The target is a DUF1499 domain-containing protein from Bdellovibrionota, and the site chosen on it poses a mixed chemical problem. Helices rich in leucine and phenylalanine offer a greasy surface that wants to be covered. Beside them, a strand and several loops present lysines, aspartates and exposed backbone groups that want polar partners. A binder has to satisfy both without placing the wrong chemistry against either. Structures and outcomes alike are computed: each verdict on binding comes from a model's prediction of the interface, not from an experiment.

The target sequence is: MVVRLFVLVIFNFKNAKKIFSSSPLLLLLLLTSCQGTPPTNLGVHDNKLRPCPDKPNCVVSYDFGEQKNFIEPIKSEEEPGRIKEKILGIVSKDKSAKIVEQNDTYLRAEYTSNLFKFVDDVEFWFGETGVVHFRSASRLGYSDLGANKDRIETIRFKFHQNDF

The starting design, a 92-residue minibinder of three helices, is: MEFFEEALKIALLALKNGMSESEVERELGIAVGVFVEQIVDEIKEELEEELEDDEEDEEEIEEEIEEFAKELQKMMREMMKQMLKIRKILNQ

This is the structural model for those sequences.
């Protein structure tokens, strides 16, 4: 089925040529749109961060059932203020990150990629004792090729190294 | 294939300036995904105009387009990987 559709697109060379030949205009639109706009599904709702959309470019610390986007929260027995201070310190030291929203129990940063300036929204919620909940989600595209998971695991590693 | 040429030029410059190969490859792969998603959105918009009174065919065609998009992204990413590897060898 997919092979048939691929063959049909190639066989219909006129339309495929238009799609691929529009490169200069599409490249310009891509460069101006790589940051995206902040989505409406950010923030804490009913004492939880929102589920990921049905795309492999988002990870979240809640198991919403058969969702593939789940990874374990960061666990800590430290005082909540200390936990937030450690996360804030890790994020603030990352040159790609800009903190754009925070309060006593919530932190959001925009992570911007180096090459094409893609923006990922990374959220932390500290309202539940013993855990740090997070959501790391790309604004654009379908797959992040592991970027959001790798970011969270790096933060988890640094969090457990940090003795503060 | 001007998209590929421009993206590769940007990627090769980033490698020359010290950006890691794995980071460049990942960003290229994500960019392919965004590019394909934009193409798919244009195709769906055009089909909605032509098939606006045929909902059953529209849904089936949308599934085929999405499956095609997944295979197109996979193929384009592999091609970008090979072209990047070849150009890295030529550029030293």
């Amino acid at each position: 089925m997919v092979v048939r559709l691929f063959v049909l697109v190639i066989f219909n060379f006129k339309n495929a040529k238009k799609i691929f030949s529009s490169s200069p205009l599409l490249l310009l639109l891509l460069l101006t749109s790589c940051q995206g706009t902040p989505p409406t599904n950010l923030g804490v709702h009913d004492n939880k961060l929102r589920p990921c959309p049905d795309k492999p470019n988002c990870v979240v610390s809640y198991d919403f059932g058969e969702q593939k986007n789940f990874i374990e929260p960061i666990k800590s027995e430290e005082e909540p203020g200390r936990i937030k201070e450690k996360i804030l310190g890790i994020v603030s030291k990352d040159k790609s990150a800009k903190i754009v929203e925070q309060n006593d129990t919530y932190l959001r940063a925009e992570y911007t990629s180096n090459l094409f300036k893609f923006v990922d929204d990374v959220e932390f919620w500290f309202g539940e004792t013993g855990v740090v909940h997070f959501r790391s989600a790309s604004r654009l595209g379908y797959s992040d090729l592991g970027a959001n998971k790798d970011r969270i695991e790096t933060i988890r590693f640094k969090f457990h190294q940090n003795d503060f | 294939m001007e998209f590929f040429e421009e993206a590769l030029k940007i990627a090769l410059l980033a490698l020359k300036n010290g950006m890691s190969e794995s980071e460049v490859e990942r960003e290229l792969g994500i960019a392919v995904g965004v590019f394909v998603e934009q193409i798919v959105d244009e195709i769906k918009e055009e089909l909605e105009e032509e098939l606006e009174d045929d909902e059953e065919d529209e849904e089936e065609i949308e599934e085929e387009i999405e499956e095609f998009a997944k295979e197109l992204q996979k193929m384009m990413r592999e091609m970008m990987k090979q072209m990047l590897k070849i150009r890295k060898i030529l550029n030293q």

In the starting model, helix 1 of the binder sets I10 against target L115 and F116. Helix 2 carries most of the polar contacts, with E27 bonded to target S113 and neighboring backbone, and R26 reaching the 145–150 region. Helix 3 places F68 on target L5 and V9.

The first candidate carries A11E + R26F + E37D, and it ranks far worse than the parent, which stands. In the parent, binder R26 hydrogen-bonds to the backbone of target L145 and pairs with D150, while E37 pairs with K55; A11 only grazes L115. The candidate has no interface the model trusts, so its new contacts cannot be read. Phenylalanine cannot replace arginine's charge, which may contribute, but the three substitutions are not separated.

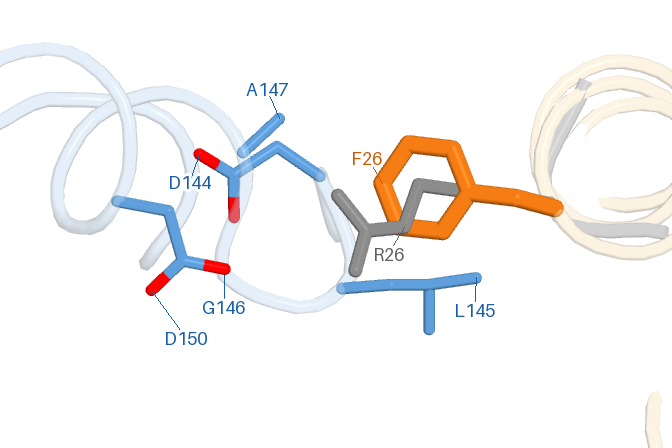
Close-up of R26F, with the old side chain in gray, the new one in orange and target residues D144, L145, G146, A147 and D150 in blue. Only one of the repeated predictions is pictured each time, with dashes for its possible hydrogen bonds; the discussion ignores those that don't recur across predictions.

The next candidate has one substitution, R77M in helix 3, and is computed to be far more favorable than the parent. It becomes the new parent. Both side chains pack on target L145, but methionine does so without a charge, which probably suits a leucine better. Elsewhere, binder G33 gains a backbone-to-backbone hydrogen bond with target Y142 and V36 packs on the same tyrosine, while E6 loses L27.

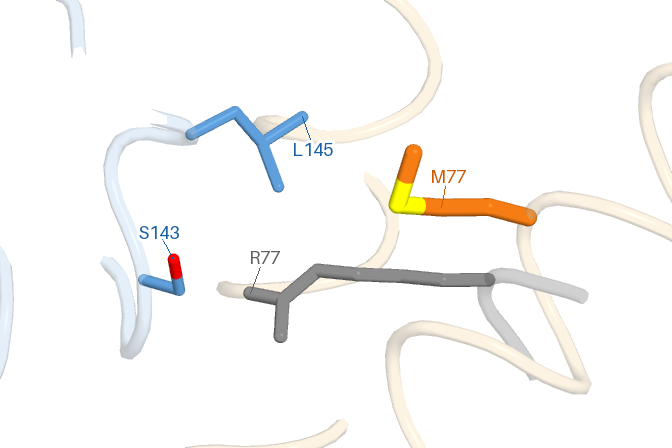
Close-up of R77M beside target residues S143 and L145.

M19A + R26W + G33F come next, and together they are expected to hurt badly; the parent is kept. M19, in the loop after helix 1, covers target N114 and L115; R26 holds the L145 backbone and D150; G33 bonds to Y142 through its backbone. None of these contacts can be traced in the candidate, whose predicted pose is unreliable. Alanine is too small to cover what methionine did, and tryptophan lacks arginine's charge, but the fault cannot be assigned to one position.

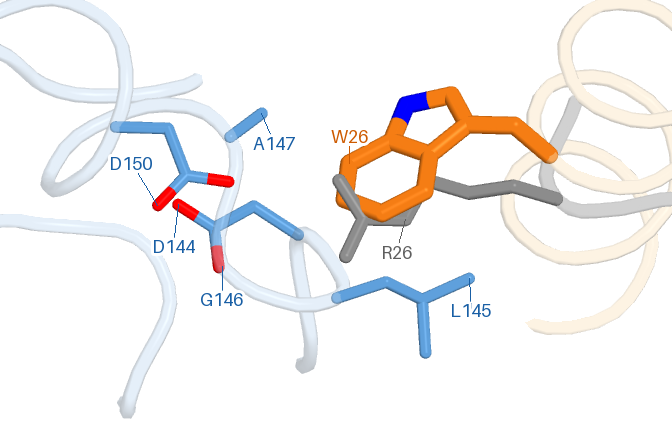
Close-up of R26W near target residues D144, L145, G146, A147 and D150.

L28P + I61V is the following pair, and it scores far below the parent, which remains in place. Binder L28, in helix 2, packs on target F116, whereas I61, in helix 3, has no steady contact with the target. Proline is a poor fit inside a helix, so L28P is the likelier cause of the lost interface. That is an inference, since the two were made together.

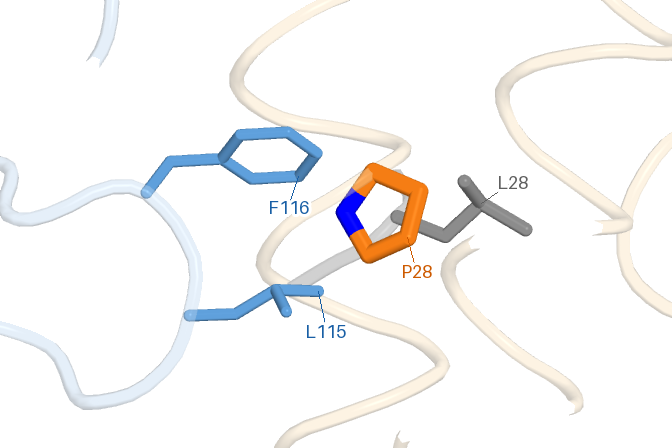
Close-up of L28P near target residues L115 and F116.

With V34I + I43L + E64Y, the candidate ranks level with the parent, which is retained. Binder I34 still packs on target F118, as valine did. L43 now settles on L8, and Y64 moves from M1 to L5, while A14 loses its contact with L115. Greasy contacts are exchanged for others of the same kind, which may be why little changes.

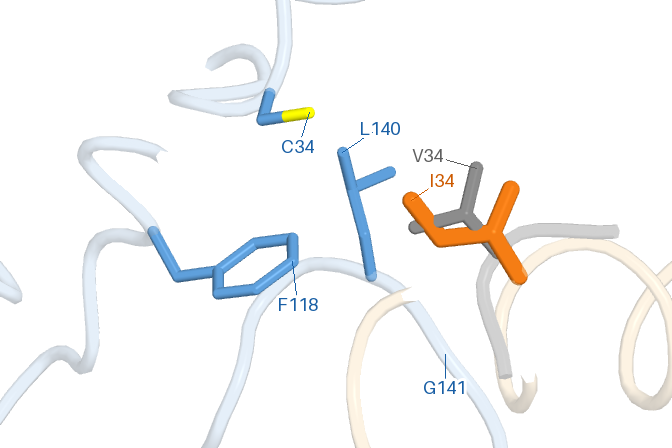
Close-up of V34I near target residues C34, F118, L140 and G141.

E27M stands alone in the next candidate, and it is computed to be far less favorable; the parent stays. Binder E27, in helix 2, hydrogen-bonds to target S113 and to the backbone of N114, L115 and F116, while also packing on this stretch. Methionine could still offer bulk but cannot make those side-chain hydrogen bonds, and the model no longer finds a dependable interface. The polar role appears essential here.

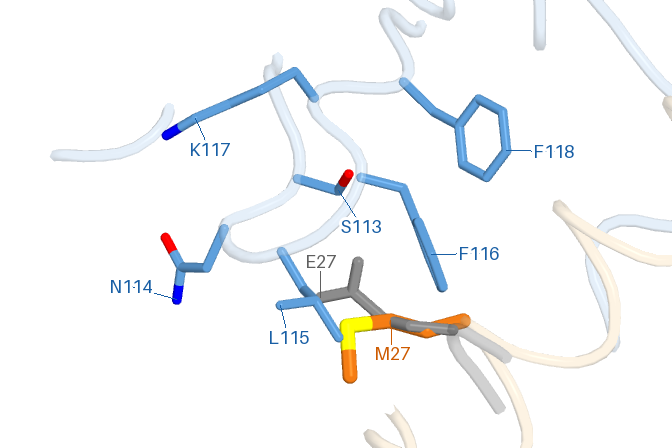
Close-up of E27M near target residues S113, N114, L115, F116, K117 and F118.

F3Y + I30L are then tried together, and the pair ranks better than the parent, so both are carried forward. Binder Y3, in helix 1, keeps L27 but gives up F20 and L31. L30, in helix 2, holds the same three target residues as isoleucine did: F118, D144 and L145. Binder E23 gains packing on N114 and E42 on I19, while R26 loses its salt bridge with D150. The contacts do not show which substitution helps.

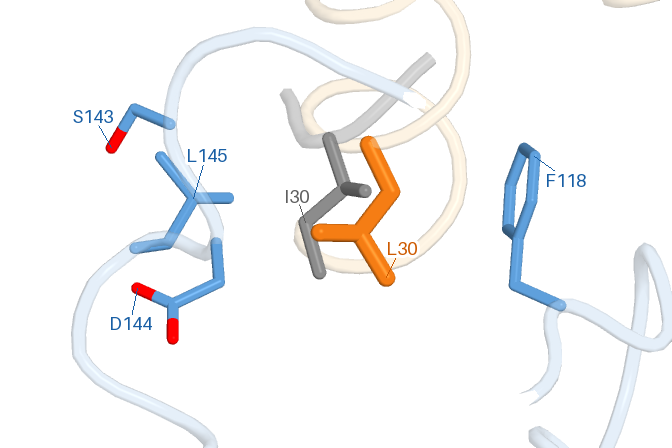
Close-up of I30L near target residues F118, S143, D144 and L145.

The next pair is L28D + E66L, and it is expected to hurt; the parent is unchanged. Binder D28 only brushes target F116, where leucine had packed. L66, in helix 3, trades a salt bridge with K68 for packing on P56 and Y142. A charged aspartate is a poor match for phenylalanine, so L28D probably bears some of the cost, though the share of E66L is unknown.

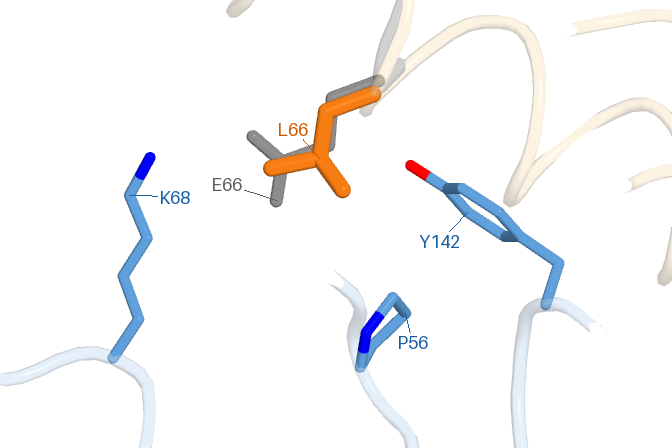
Close-up of E66L near target residues P56, K68 and Y142.

E23W + Q73R follow, and this candidate scores far below the parent, which is kept. Binder E23, in helix 2, hydrogen-bonds to target N114 and packs on it; Q73, in helix 3, bonds to the backbone of S143. The predicted complex is too uncertain to show what replaces them. Tryptophan is much larger than glutamate and carries no charge, so it may fit poorly beside N114, but Q73R could be equally to blame.

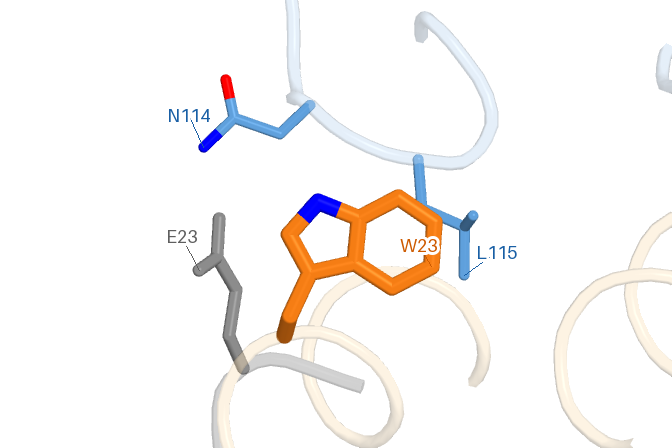
Close-up of E23W, laid onto the earlier design's pose, near target residues N114 and L115.

The candidate with E37D + A69G + K70L ranks better, and all three substitutions enter the new parent. Binder D37, in helix 2, keeps its salt bridge with target K55 but loses the hydrogen bond to the backbone of G141. In helix 3, G69 gives up most of alanine's touch on Y142, while L70 packs firmly on P56 and Y142, where lysine had made only light contact. The gain plausibly comes from L70's greasy cover, though no candidate isolates it.

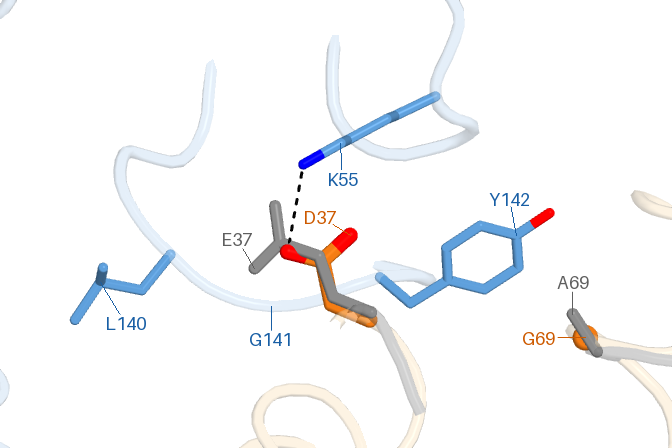
Close-up of E37D and A69G near target residues K55, L140, G141 and Y142.

I10M, in helix 1, is tested by itself and scores about the same as the parent, which is not replaced. Isoleucine packs on target L115 and F116; methionine keeps only F116. Both side chains are greasy and similar in size, which may explain why losing one neighbor costs so little.

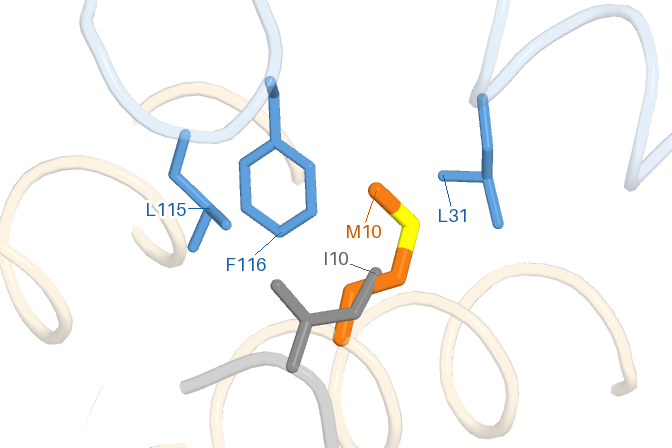
Close-up of I10M near target residues L31, L115 and F116.

E66K, in helix 3, is also a single substitution, and it is computed to be neither better nor worse than the parent, which stays. Binder E66 pairs with target K68 but sits near D54, a like charge. Lysine reverses this, pairing with D54, while binder E63 takes up K68. One favorable pairing seems to stand in for another.

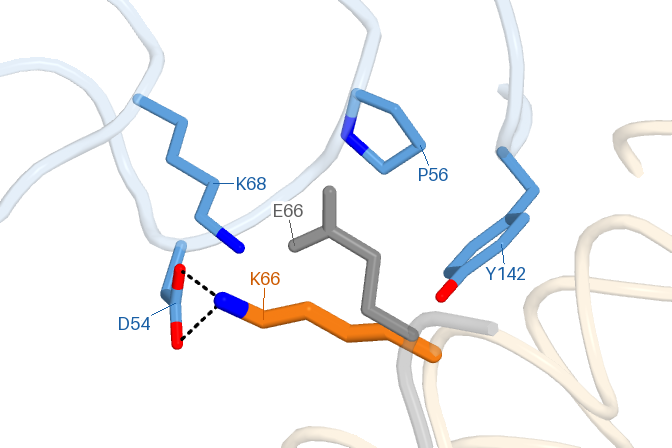
Close-up of E66K near target residues D54, P56, K68 and Y142.

A7V + E66K gives another candidate level with the parent, so neither is adopted. Binder V7, in helix 1, packs on target F116 just as alanine did. K66 again pairs with D54, and its backbone now hydrogen-bonds to Y142. Against that, Y3 shifts from L27 to L26, and L28 loses F116. These gains and losses may roughly cancel.

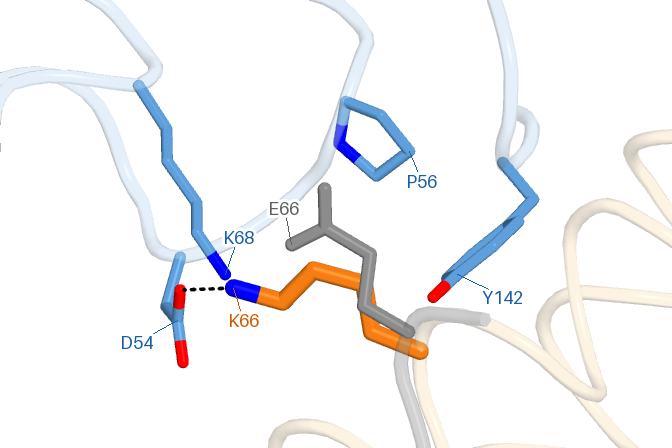
Close-up of E66K, made together with A7V, near target residues D54, P56, K68 and Y142.

A14L, a lone substitution in helix 1, ranks worse than the parent, which holds its place. Alanine and leucine both pack on target L115, yet with leucine present, binder M19 loses its packing on N114. The larger side chain may be too bulky for this spot.

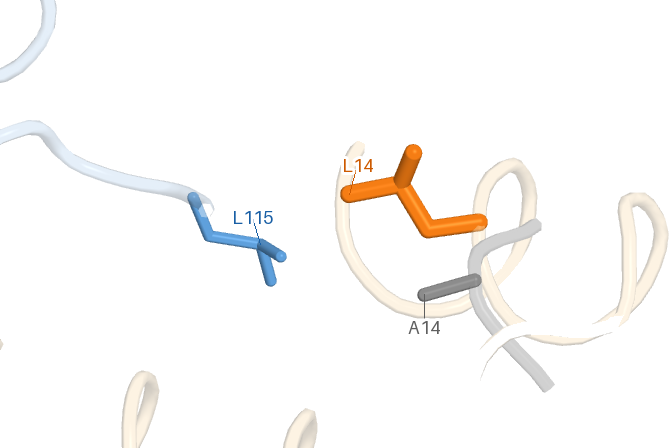
Close-up of A14L near target residue L115.

E46T, toward the end of helix 2, leaves the predicted ranking essentially where it was, and the parent is retained. Glutamate only skims target N12 and N15, and threonine makes no steady contact at all. With so little to lose, a flat result is unsurprising.

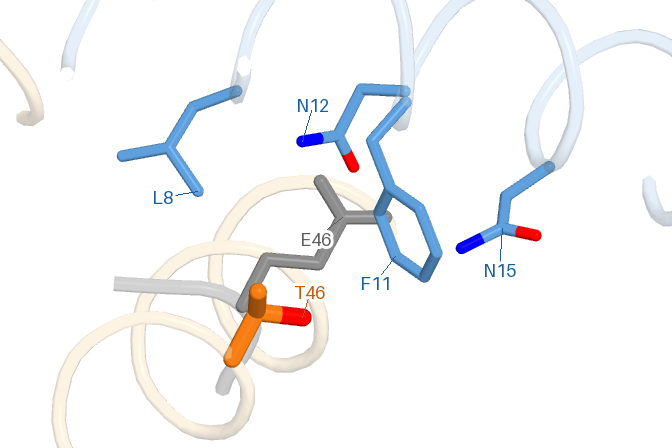
Close-up of E46T near target residues L8, F11, N12 and N15.

E59K + E66K, both in helix 3, also score on a par with the parent, which is kept. Binder K59 gains a salt bridge with the target's own E66, and binder K66 pairs with D54 while its backbone bonds to Y142. Binder D37, however, no longer packs on K55. The added charge pairing brings no predicted gain, and the contacts do not settle why.

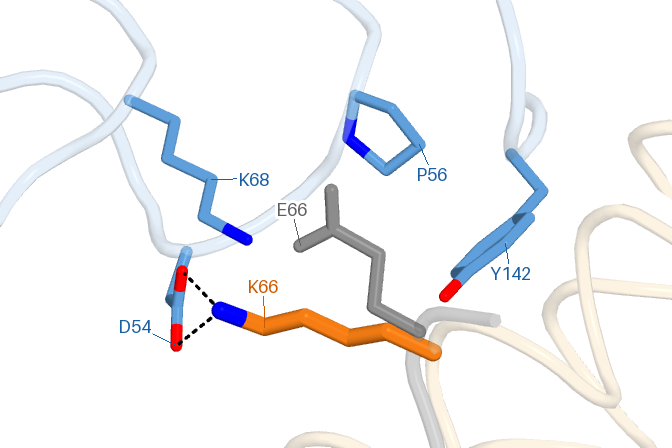
Close-up of E66K, made together with E59K, near target residues D54, P56, K68 and Y142.

E2D + E6T + E66D make up the last candidate, which ranks about even with the parent and is not carried forward. In helix 1, binder D2 moves from target L27 to S21, while T6 still packs on L31. In helix 3, D66 loses the salt bridge with K68 and stays near the like-charged D54, though its backbone bonds to Y142. Binder D41 also gains a salt bridge with K55, which may offset part of the loss.

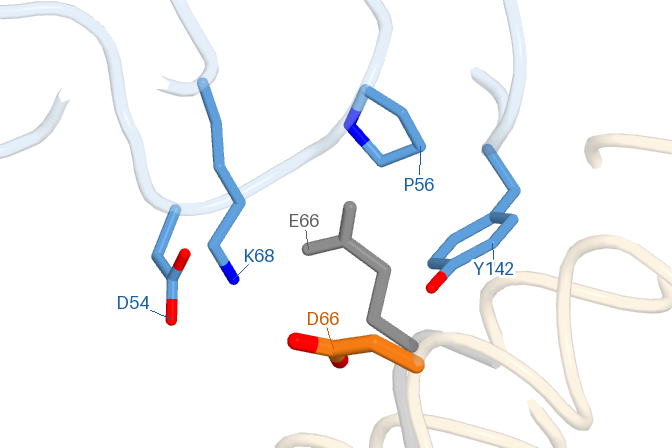
Close-up of E66D near target residues D54, P56, K68 and Y142.

The best design overall is therefore the parent set by E37D + A69G + K70L, which also carries R77M, F3Y and I30L. It is predicted to be far better than the starting design. Its sequence is: MEYFEEALKIALLALKNGMSESEVERELGLAVGVFVDQIVDEIKEELEEELEDDEEDEEEIEEEIEEFGLELQKMMMEMMKQMLKIRKILNQ

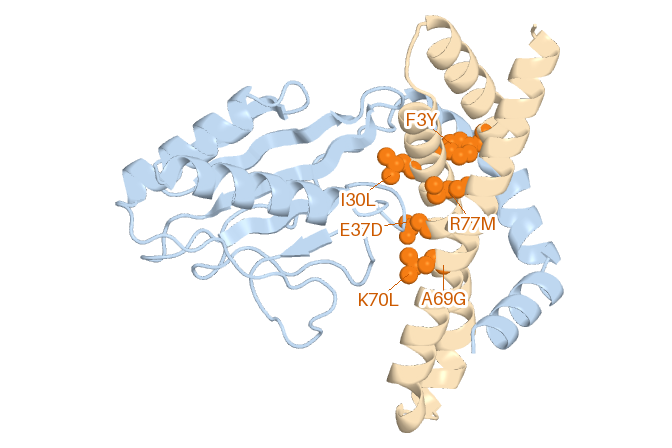
The whole final complex, with the target in pale blue, the binder in pale orange and the side chains that differ from the start as orange spheres.

What this target wants, as far as the predictions show, is a greasy face with a few well-placed polar groups. The clearest polar position is binder 27, where glutamate serves S113 and the backbone of target 114–116; methionine, tested alone, fails there. Arginine at 26 reaches the L145 backbone, and both aromatic replacements belong to candidates that rank far worse, though always in company. E23 and Q73 also look worth keeping, with the same reservation.

Among the greasy positions, methionine at 77 is clearly favored over arginine against L145. Leucine at 28 suits F116, and neither proline nor aspartate appears in a successful candidate there, although each had a partner. Leucines at 30 and 70 belong to favorable combinations, covering F118 and L145 in one case and P56 and Y142 in the other. Position 10 accepts isoleucine or methionine, while position 14 favors small alanine over leucine.

At 37, an acid can pair with K55; aspartate appears in both a failing and a favorable group, so its own effect remains open. Position 66 tolerates either charge, since D54 and K68 lie close together, and position 46 matters little. The predictions favor keeping the polar anchors, matching greasy side chains to greasy neighbors, and avoiding charge against F116 or extra bulk where the fit is already close.